Q: The target is large ribosomal subunit protein bL25 from Cyanobacteriota, possibly just one domain of it: MALTVETKKRPEGSKPKALRRAGFIPANLYGHNGRESISLVVDAKVVERLLKAAAVKKTEIELNIPELEWTGKTILQEVQIHPAKGTPYHISFLATAKG

The starting minibinder is: SDDYDEYDVLDMFRQKYPYAMLKAERRISRRIRRLLKHGGEADIRRVLKKLENGKISADKAADEIVEILKRKYR

Modelled complex:
């Protein structure tokens, strides 16, 4: 069963603490084009649901970036959890092979 | 402006050295955070820059970070 995650481009100059206070989790997409990385934000409620439904490095996730008209298959490469707060502070998505 | 903590510095590293952080972060992020608390940012930047530019492997970068930690902490 495929999971679909909607994302937005991360605003330039945005600070990660301010993004998290506004209800967004900073994220990055890698592997879609060589060494490139796309800076994203994901709604914190979406992240909460995602982490309940997906296994890190296992579950295939269809990542959607409407602003770039980009959709592709990815996995959760890493999820960084704040050890004291227990909340995610960053997510890495890694594109799987897509032609 | 907000005060930076080690997680803000890690965010800056992800933006500046995205490939290096992808390849090494899982293995060394706890150690990077420890070094940042004690003023090791310059040493970390040098290692990450080499990894980003393909000058060293991720395994070598992790070894270098461990060596810096050993020199500063027992």
């Amino acid at each position: 069963m495929a999971l679909t995650v909607e994302t937005k481009k991360r605003p330039e100059g945005s600070k990660p603490k301010a993004l998290r206070r506004a209800g967004f989790i900073p994220a990055n997409l890698y592997g879609h084009n060589g060494r490139e990385s796309i800076s994203l934000v994901v709604d914190a409620k979406v992240v909460e649901r995602l982490l309940k439904a997906a296994a890190v490095k296992k579950t295939e996730i269809e990542l959607n970036i409407p602003e770039l008209e980009w959709t592709g298959k990815t996995i959760l490469q890493e999820v960084q959890i704040h050890p004291a707060k227990g909340t995610p502070y960053h997510i890495s998505f890694l594109a799987t092979a897509k032609g | 402006s907000d005060d930076y903590d080690e997680y803000d510095v890690l965010d800056m590293f992800r933006q500046k050295y995205p490939y290096a952080m992808l390849k090494a972060e899982r293995r060394i992020s706890r150690r990077i955070r420890r070094l940042l608390k004690h003023g090791g940012e310059a040493d970390i930047r040098r290692v990450l820059k080499k990894l980003e530019n393909g000058k060293i492997s991720a395994d070598k970068a992790a070894d270098e970070i461990v060596e810096i930690l050993k020199r500063k902490y027992r």

A: All structures and binding outcomes discussed here are computed predictions, not measurements.

Q: Does the binder mutant D3Y/D11W/E25Y enhance binding to the target?

A: No, it reduces predicted binding. In the starting binder, D11 on helix 1 forms a salt bridge with target R10 and rests against P16, while binder D3 and E25 only graze the target. Tryptophan cannot supply that negative charge, which may matter, but the mutant has no reliable modelled placement. The starting design remains the current lead.

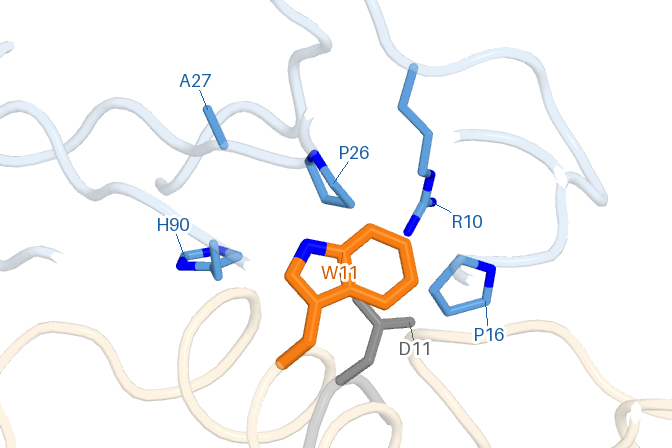
D11W, with the old side chain in gray, the new one in orange, and target residues including R10 and P16 in blue. Each close-up shows one of several predicted models, with close polar atoms joined by dashes; the discussion ignores those that don't recur across predictions.

Q: Where does D8A/R14M/E52S belong: stronger binder, weaker binder or no change?

A: Weaker binder, by prediction. In the current lead, R14 lies against target H90, E52 makes a backbone hydrogen bond with target R35, and D8 brushes target P16, K17 and R20. Removing an acid beside those basic residues could be costly, though the new contacts are too uncertain to tell.

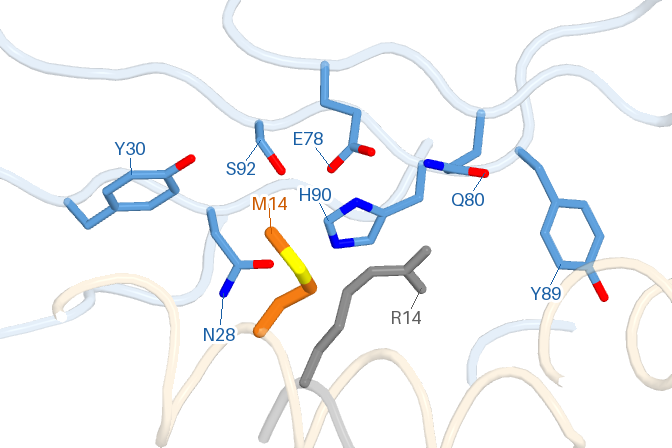
R14M among target Y30, Q80, Y89 and H90.

Q: Suppose E25D/R33P were present. Would this be a poorer binder?

A: No, it is predicted to be about as good as before. The shorter acid at binder position 25 loses only a faint touch on target Q80, and position 33 has no lasting contact either way. Proline usually disrupts helices, yet shows no net cost here in helix 3. Neither swap is kept.

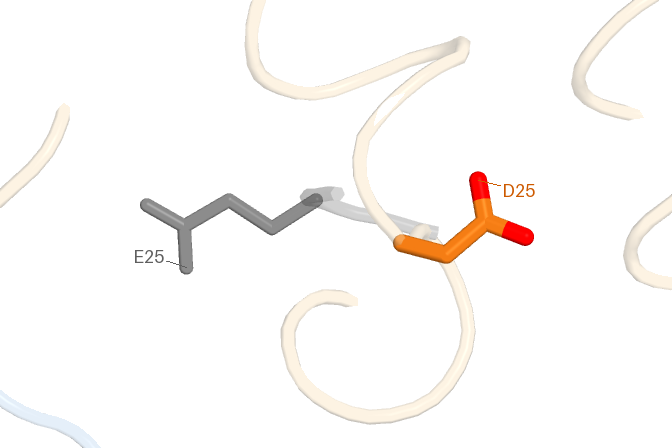
E25D, with the old binder laid onto the new pose and no target residue close enough to draw.

Q: Does A24I/D43E enhance binding?

A: No, predicted binding is essentially unaltered, with some doubt because the mutant's pose is uncertain. Neither binder A24, in a loop, nor D43, on helix 4, steadily engages the target, which may explain the indifference. The current lead stays.

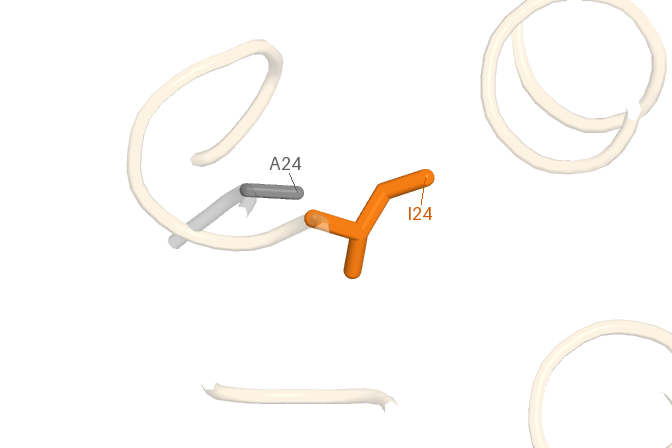
A24I, with no target residue near enough to show.

Q: Is R14L/Y19F/L22K stronger, weaker or unchanged?

A: Weaker, in the prediction. Each swap alters a contact: binder R14 with target H90, Y19 with target R35, and L22 with target Y30 and Q77. A charged lysine may suit the Y30 ring less well than leucine does, but without a dependable pose the blame cannot be divided.

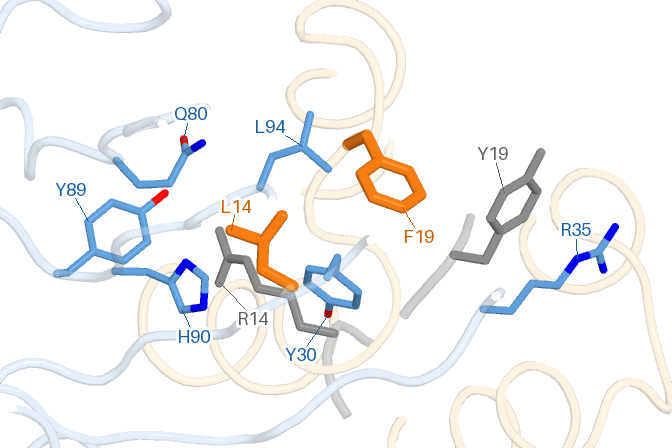
R14L and Y19F with target Y30, R35 and H90.

Q: Would D2P/Y7F/Y19W/E25M make a poorer binder?

A: Yes, a poorer one is predicted. Binder D2 loses the charge that pairs with target R21. Binder Y7, against target H82 and Y89, loses its hydroxyl, and Y19, against target R35, becomes bulkier. Any of these could hurt, as could replacing the peripheral E25, and the mutant's placement is unresolved.

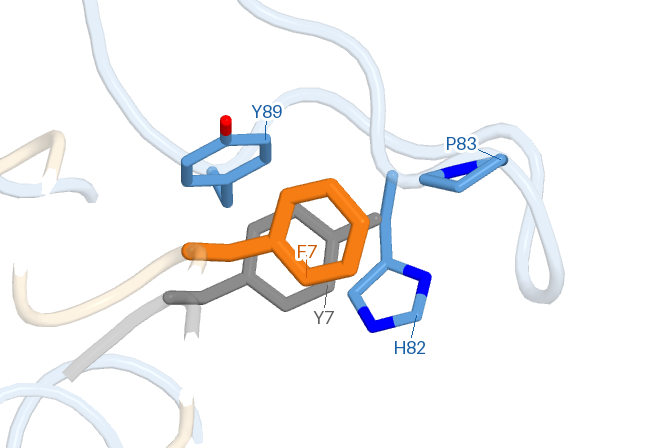
Y7F beside target H82, P83 and Y89.

Q: Does Y7E/P18L improve binding?

A: No, it lowers modelled binding. Glutamate replaces the ring lying against target H82 and Y89, and leucine replaces the helix 2 proline that meets target S37. Lost nonpolar packing or altered backbone geometry is plausible, although no trustworthy pose supports either explanation.

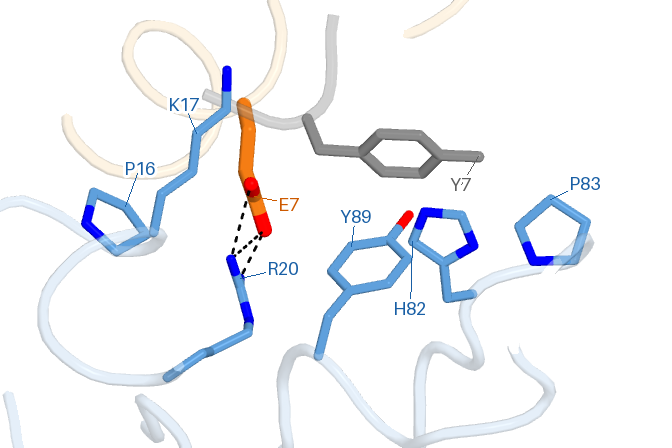
Y7E with target K17, H82, P83 and Y89.

Q: How would you sort D8E/E52I: stronger, weaker or no change?

A: Weaker, as computed. D8E keeps its charge near target K17 and R20, and binder E52 meets target R35 through a backbone hydrogen bond that need not depend on glutamate. The old contacts do not readily explain the loss, and the new ones are uncertain.

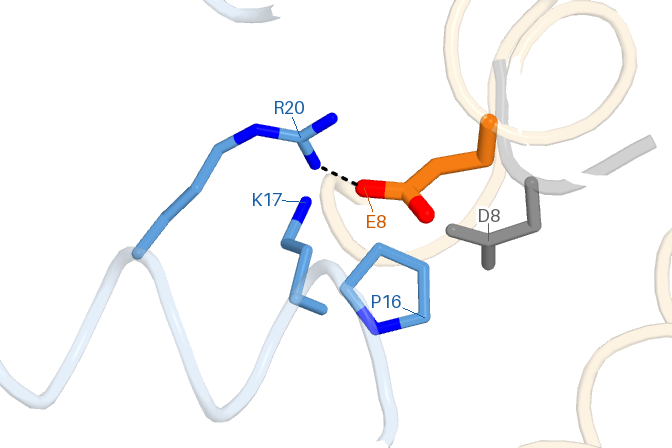
D8E near target P16, K17 and R20.

Q: Suppose the binder carried D11R/R14A/L22M/R26D. Would it bind more poorly?

A: Yes, it is expected to bind more poorly. Two swaps reverse a charge: D11R puts arginine where the binder pairs with target R10, and R26D puts an acid beside target E78. Both could cause repulsion. Alanine also removes most of the side chain that meets target H90, and methionine replaces the leucine against target Y30 and Q77. The mutant's position is too uncertain to single out a cause.

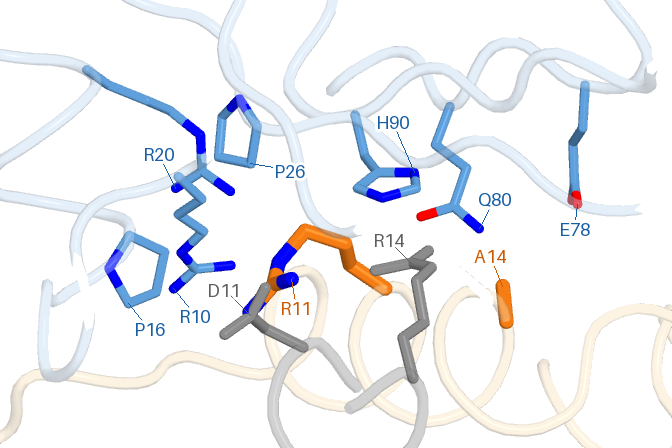
D11R and R14A with target R10, P16 and H90.

Q: Does R26S/K60E enhance binding?

A: No, binding is about the same by prediction. Binder R26 leans on target E78 but sits near the like charge of target K57. Serine gives up most of that packing along with the repulsion, so the effects may cancel. Binder position 60 stays out of contact, while R14 gains a hydrogen bond to target H90. The swaps are not carried forward.

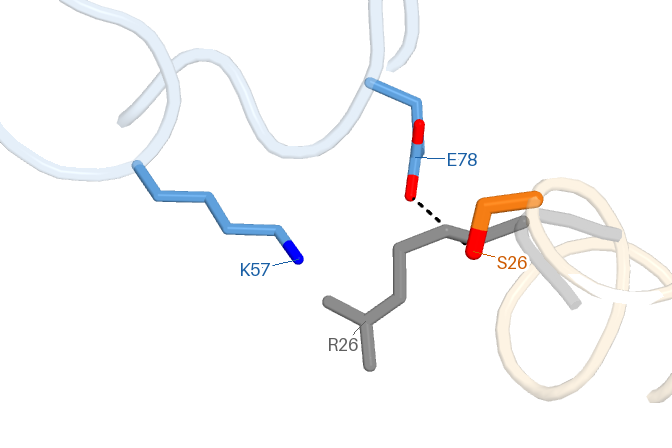
R26S with target K57 and E78.

Q: Which bin fits Y7M/R14H: stronger, weaker or no change?

A: No appreciable change in computed binding. Binder M7 covers target H82 and Y89 as tyrosine does and also reaches P83, while binder H14 preserves the contact with target H90. Both seem to be adequate packing substitutes, but the starting design is still the current lead.

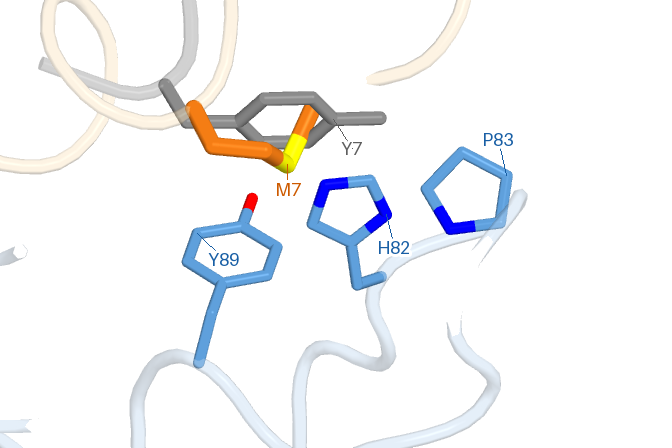
Y7M beside target H82, P83 and Y89.

Q: Suppose R14H/L22F were present. Would this become a poorer binder?

A: No, a better one by prediction, and it becomes the current lead. Binder H14 stays against target H90 and adds a hydrogen bond to Y30. Binder F22 retains target Y30 and Q77 and extends to L94, suggesting that the larger side chain covers these strands more fully. Elsewhere, binder D5 and D8 gain salt bridges with target K17, and binder L10 settles against target Y89. Neither swap appears alone, so the credit belongs to the pair.

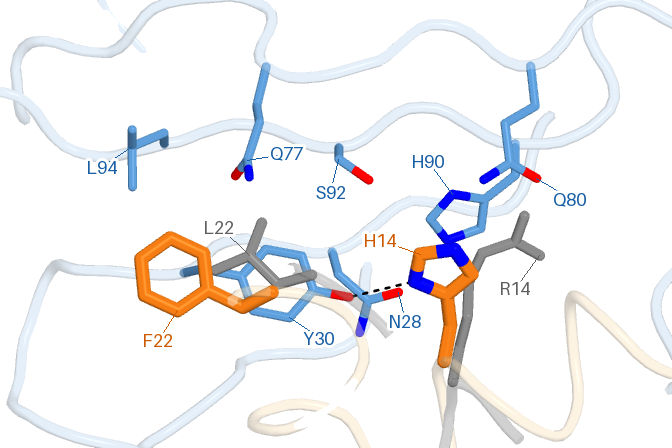
L22F and R14H with target Y30, Q77, H90 and L94.

Q: Does adding D3E/H14F/R26G to that lead enhance binding?

A: No, it reduces predicted binding. Binder E3 keeps a backbone hydrogen bond with target K17, while G26 loses arginine's faint contacts. Binder F14 trades the hydrogen bond to target Y30 for a backbone one with N28, and lies against target Q80, Y89 and H90. The binder shifts, gaining contacts through D8 and Q15 but losing the hydrogen bonds from E25 to target Q80 and from E52 to target R35. That rearrangement may cost more than it returns.

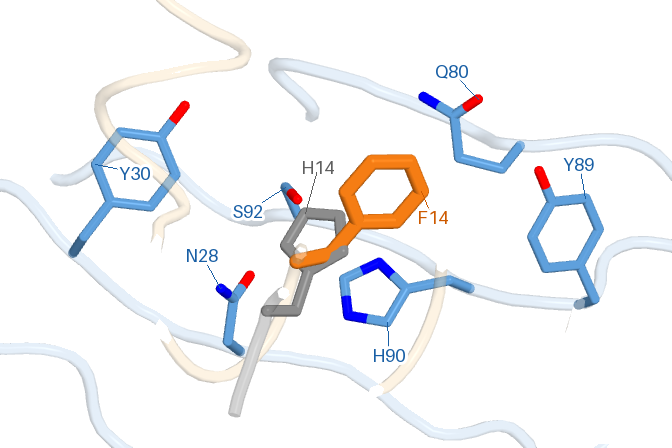
H14F among target N28, Y30, Q80, Y89 and H90.

Q: Is L10H/H14V/R26Q/E52W a stronger binder, a weaker one or no different?

A: A far weaker one, as predicted. Valine cannot reproduce the side-chain hydrogen bonding of binder H14, which bonds to target Y30, and L10H puts a more polar group where leucine meets target Y89. E52W adds bulk near target R35. With no credible pose, these remain possible causes only.

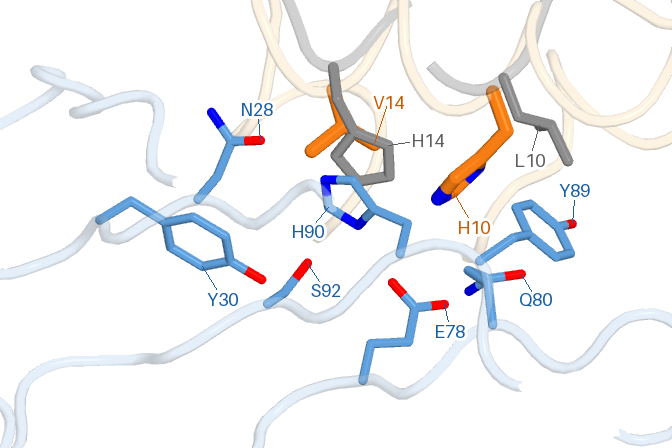
H14V and L10H with target Y30, Y89 and H90.

Q: Suppose Y7F/Y19G/S29D/L51G were present. Would this be a poorer binder?

A: Yes, a much poorer one as modelled, with no clear placement. Binder Y19 rests on target R35 and L51 brushes it, so the glycines remove those side chains and may loosen their helices. S29D brings an acid near target E78, and Y7F removes a hydroxyl beside target H82, P83 and Y89. Their separate effects are unknown.

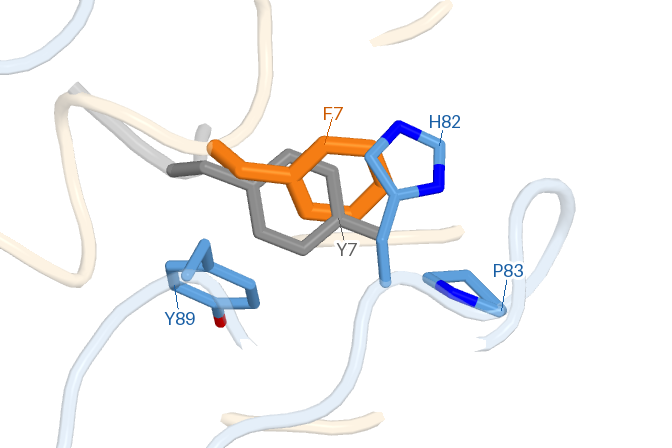
Y7F with target H82, P83 and Y89.

Q: Does D11W/H14T/F22Y strengthen binding?

A: No, it is expected to reduce binding sharply. Binder D11 again loses the charge that pairs with target R10, threonine removes the ring beside target H90 and Y30, and F22Y adds a hydroxyl near the nonpolar target L94. Each is a plausible mismatch, but the mutant cannot be placed with confidence.

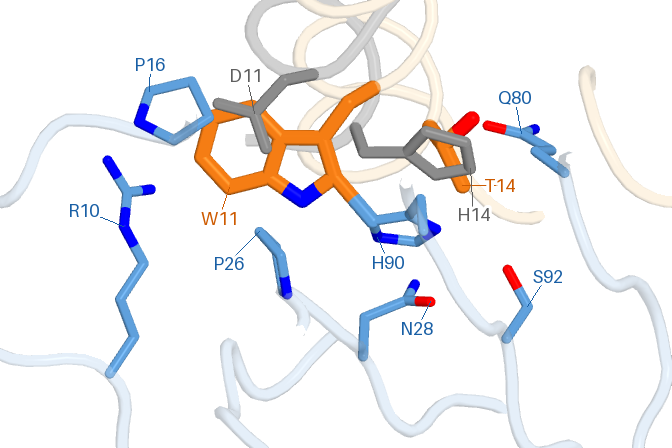
D11W and H14T with target R10, P16 and H90.

Q: Sort L10M/H14F/I44V: stronger, weaker or no change?

A: Stronger binder, by prediction, and all three swaps enter the current lead. Binder F14 gives up the hydrogen bond to target Y30 and lies against Q80 and H90. Binder M10 only skims target Y89, V44 has no lasting contact, and D8 gains a salt bridge with target R20. Ring packing and the added charge pair may outweigh the losses. Since H14F also occurs in a mutant predicted to be weaker, the accompanying swaps evidently matter.

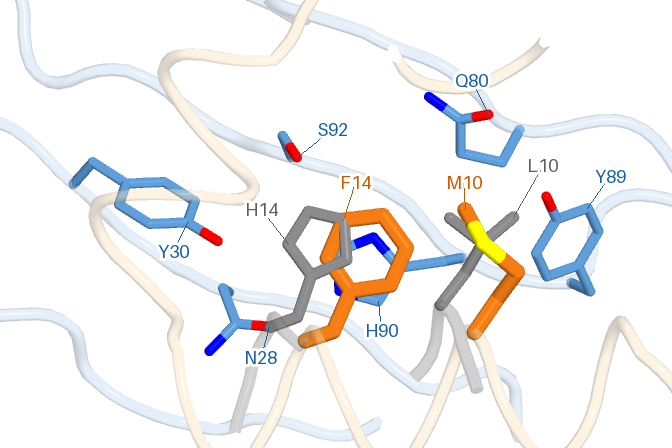
H14F and L10M with target Y30, Q80, Y89 and H90.

Q: Would A24L/R26G/S29I/R74Q make this a poorer binder?

A: No, a far better one by prediction, and it is now the current lead. On binder helix 3, I29 presses against target Q80, which serine scarcely reaches. Binder R33 now meets target P83 and Y89, and M10 sits more firmly on that tyrosine. Binder G26 gives up the packing and salt bridge that R26 makes with target E78 in the preceding lead, and binder D8 loses its bridge to target R20. Binder L24 and Q74 make no consistent contact. Broader packing along helix 3 may explain the gain, though no swap is isolated.

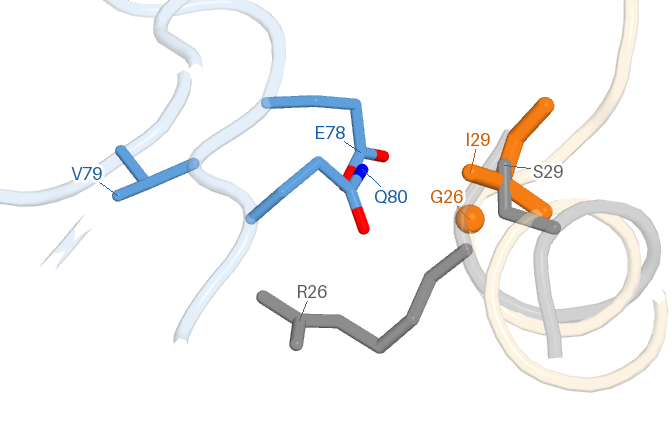
R26G and S29I beside target E78, V79 and Q80.

Q: Does Q15R/K50R enhance binding?

A: No, it greatly reduces predicted binding. Binder Q15 rests against target R10, whereas R15 holds no steady contact and the binder shifts position. Repulsion between the two arginines is a reasonable inference. Binder position 50 is out of contact before and after, although an indirect effect cannot be excluded.

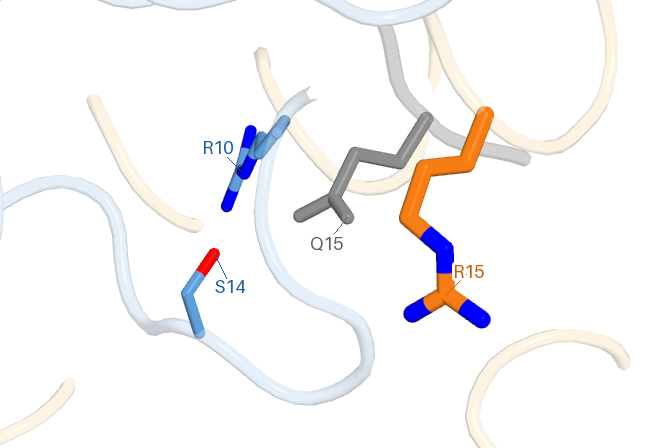
Q15R with target R10 and S14.

Q: Which design is best overall?

A: The one carrying L10M/R14F/L22F/A24L/R26G/S29I/I44V/R74Q relative to the start. It is predicted to bind far better than the starting design, with a confidently modelled interface.

Its sequence is: SDDYDEYDVMDMFFQKYPYAMFKLEGRIIRRIRRLLKHGGEADVRRVLKKLENGKISADKAADEIVEILKRKYQ

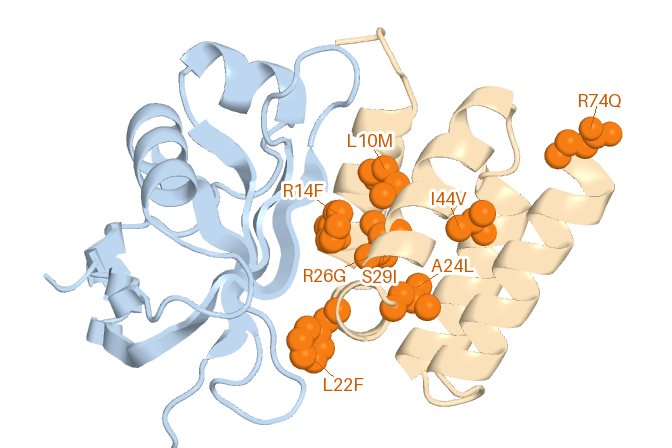
The whole final complex, with the target in pale blue, the binder in pale orange and side chains that differ from the start as orange spheres.

Q: What does this target want from a binder?

A: The predictions favor acids on binder helix 1 facing the target's basic residues: D8, joined by D5 from the preceding loop, for target K17, and D11 for target R10, with a neutral Q15 nearby. Across the target's strands and adjoining loop, they favor aromatic or sizeable nonpolar side chains. Binder Y7 covers target H82, P83 and Y89, with methionine apparently tolerated there. Binder M10 meets target Y89, F14 meets target Q80 and H90, F22 meets target Y30 and L94, and I29 meets target Q80. Binder R33 adds packing against target P83 and Y89, P18 meets target Y30 and S37, and binder Y19 and E52 hold target R35.

They disfavor mutants that remove the acid at binder position 11, put arginine near target R10, place charge at binder packing positions 7 or 22, or strip Y19 to glycine. Because the swaps come in groups, these are inferences about predicted binding from combinations, with no position tested alone.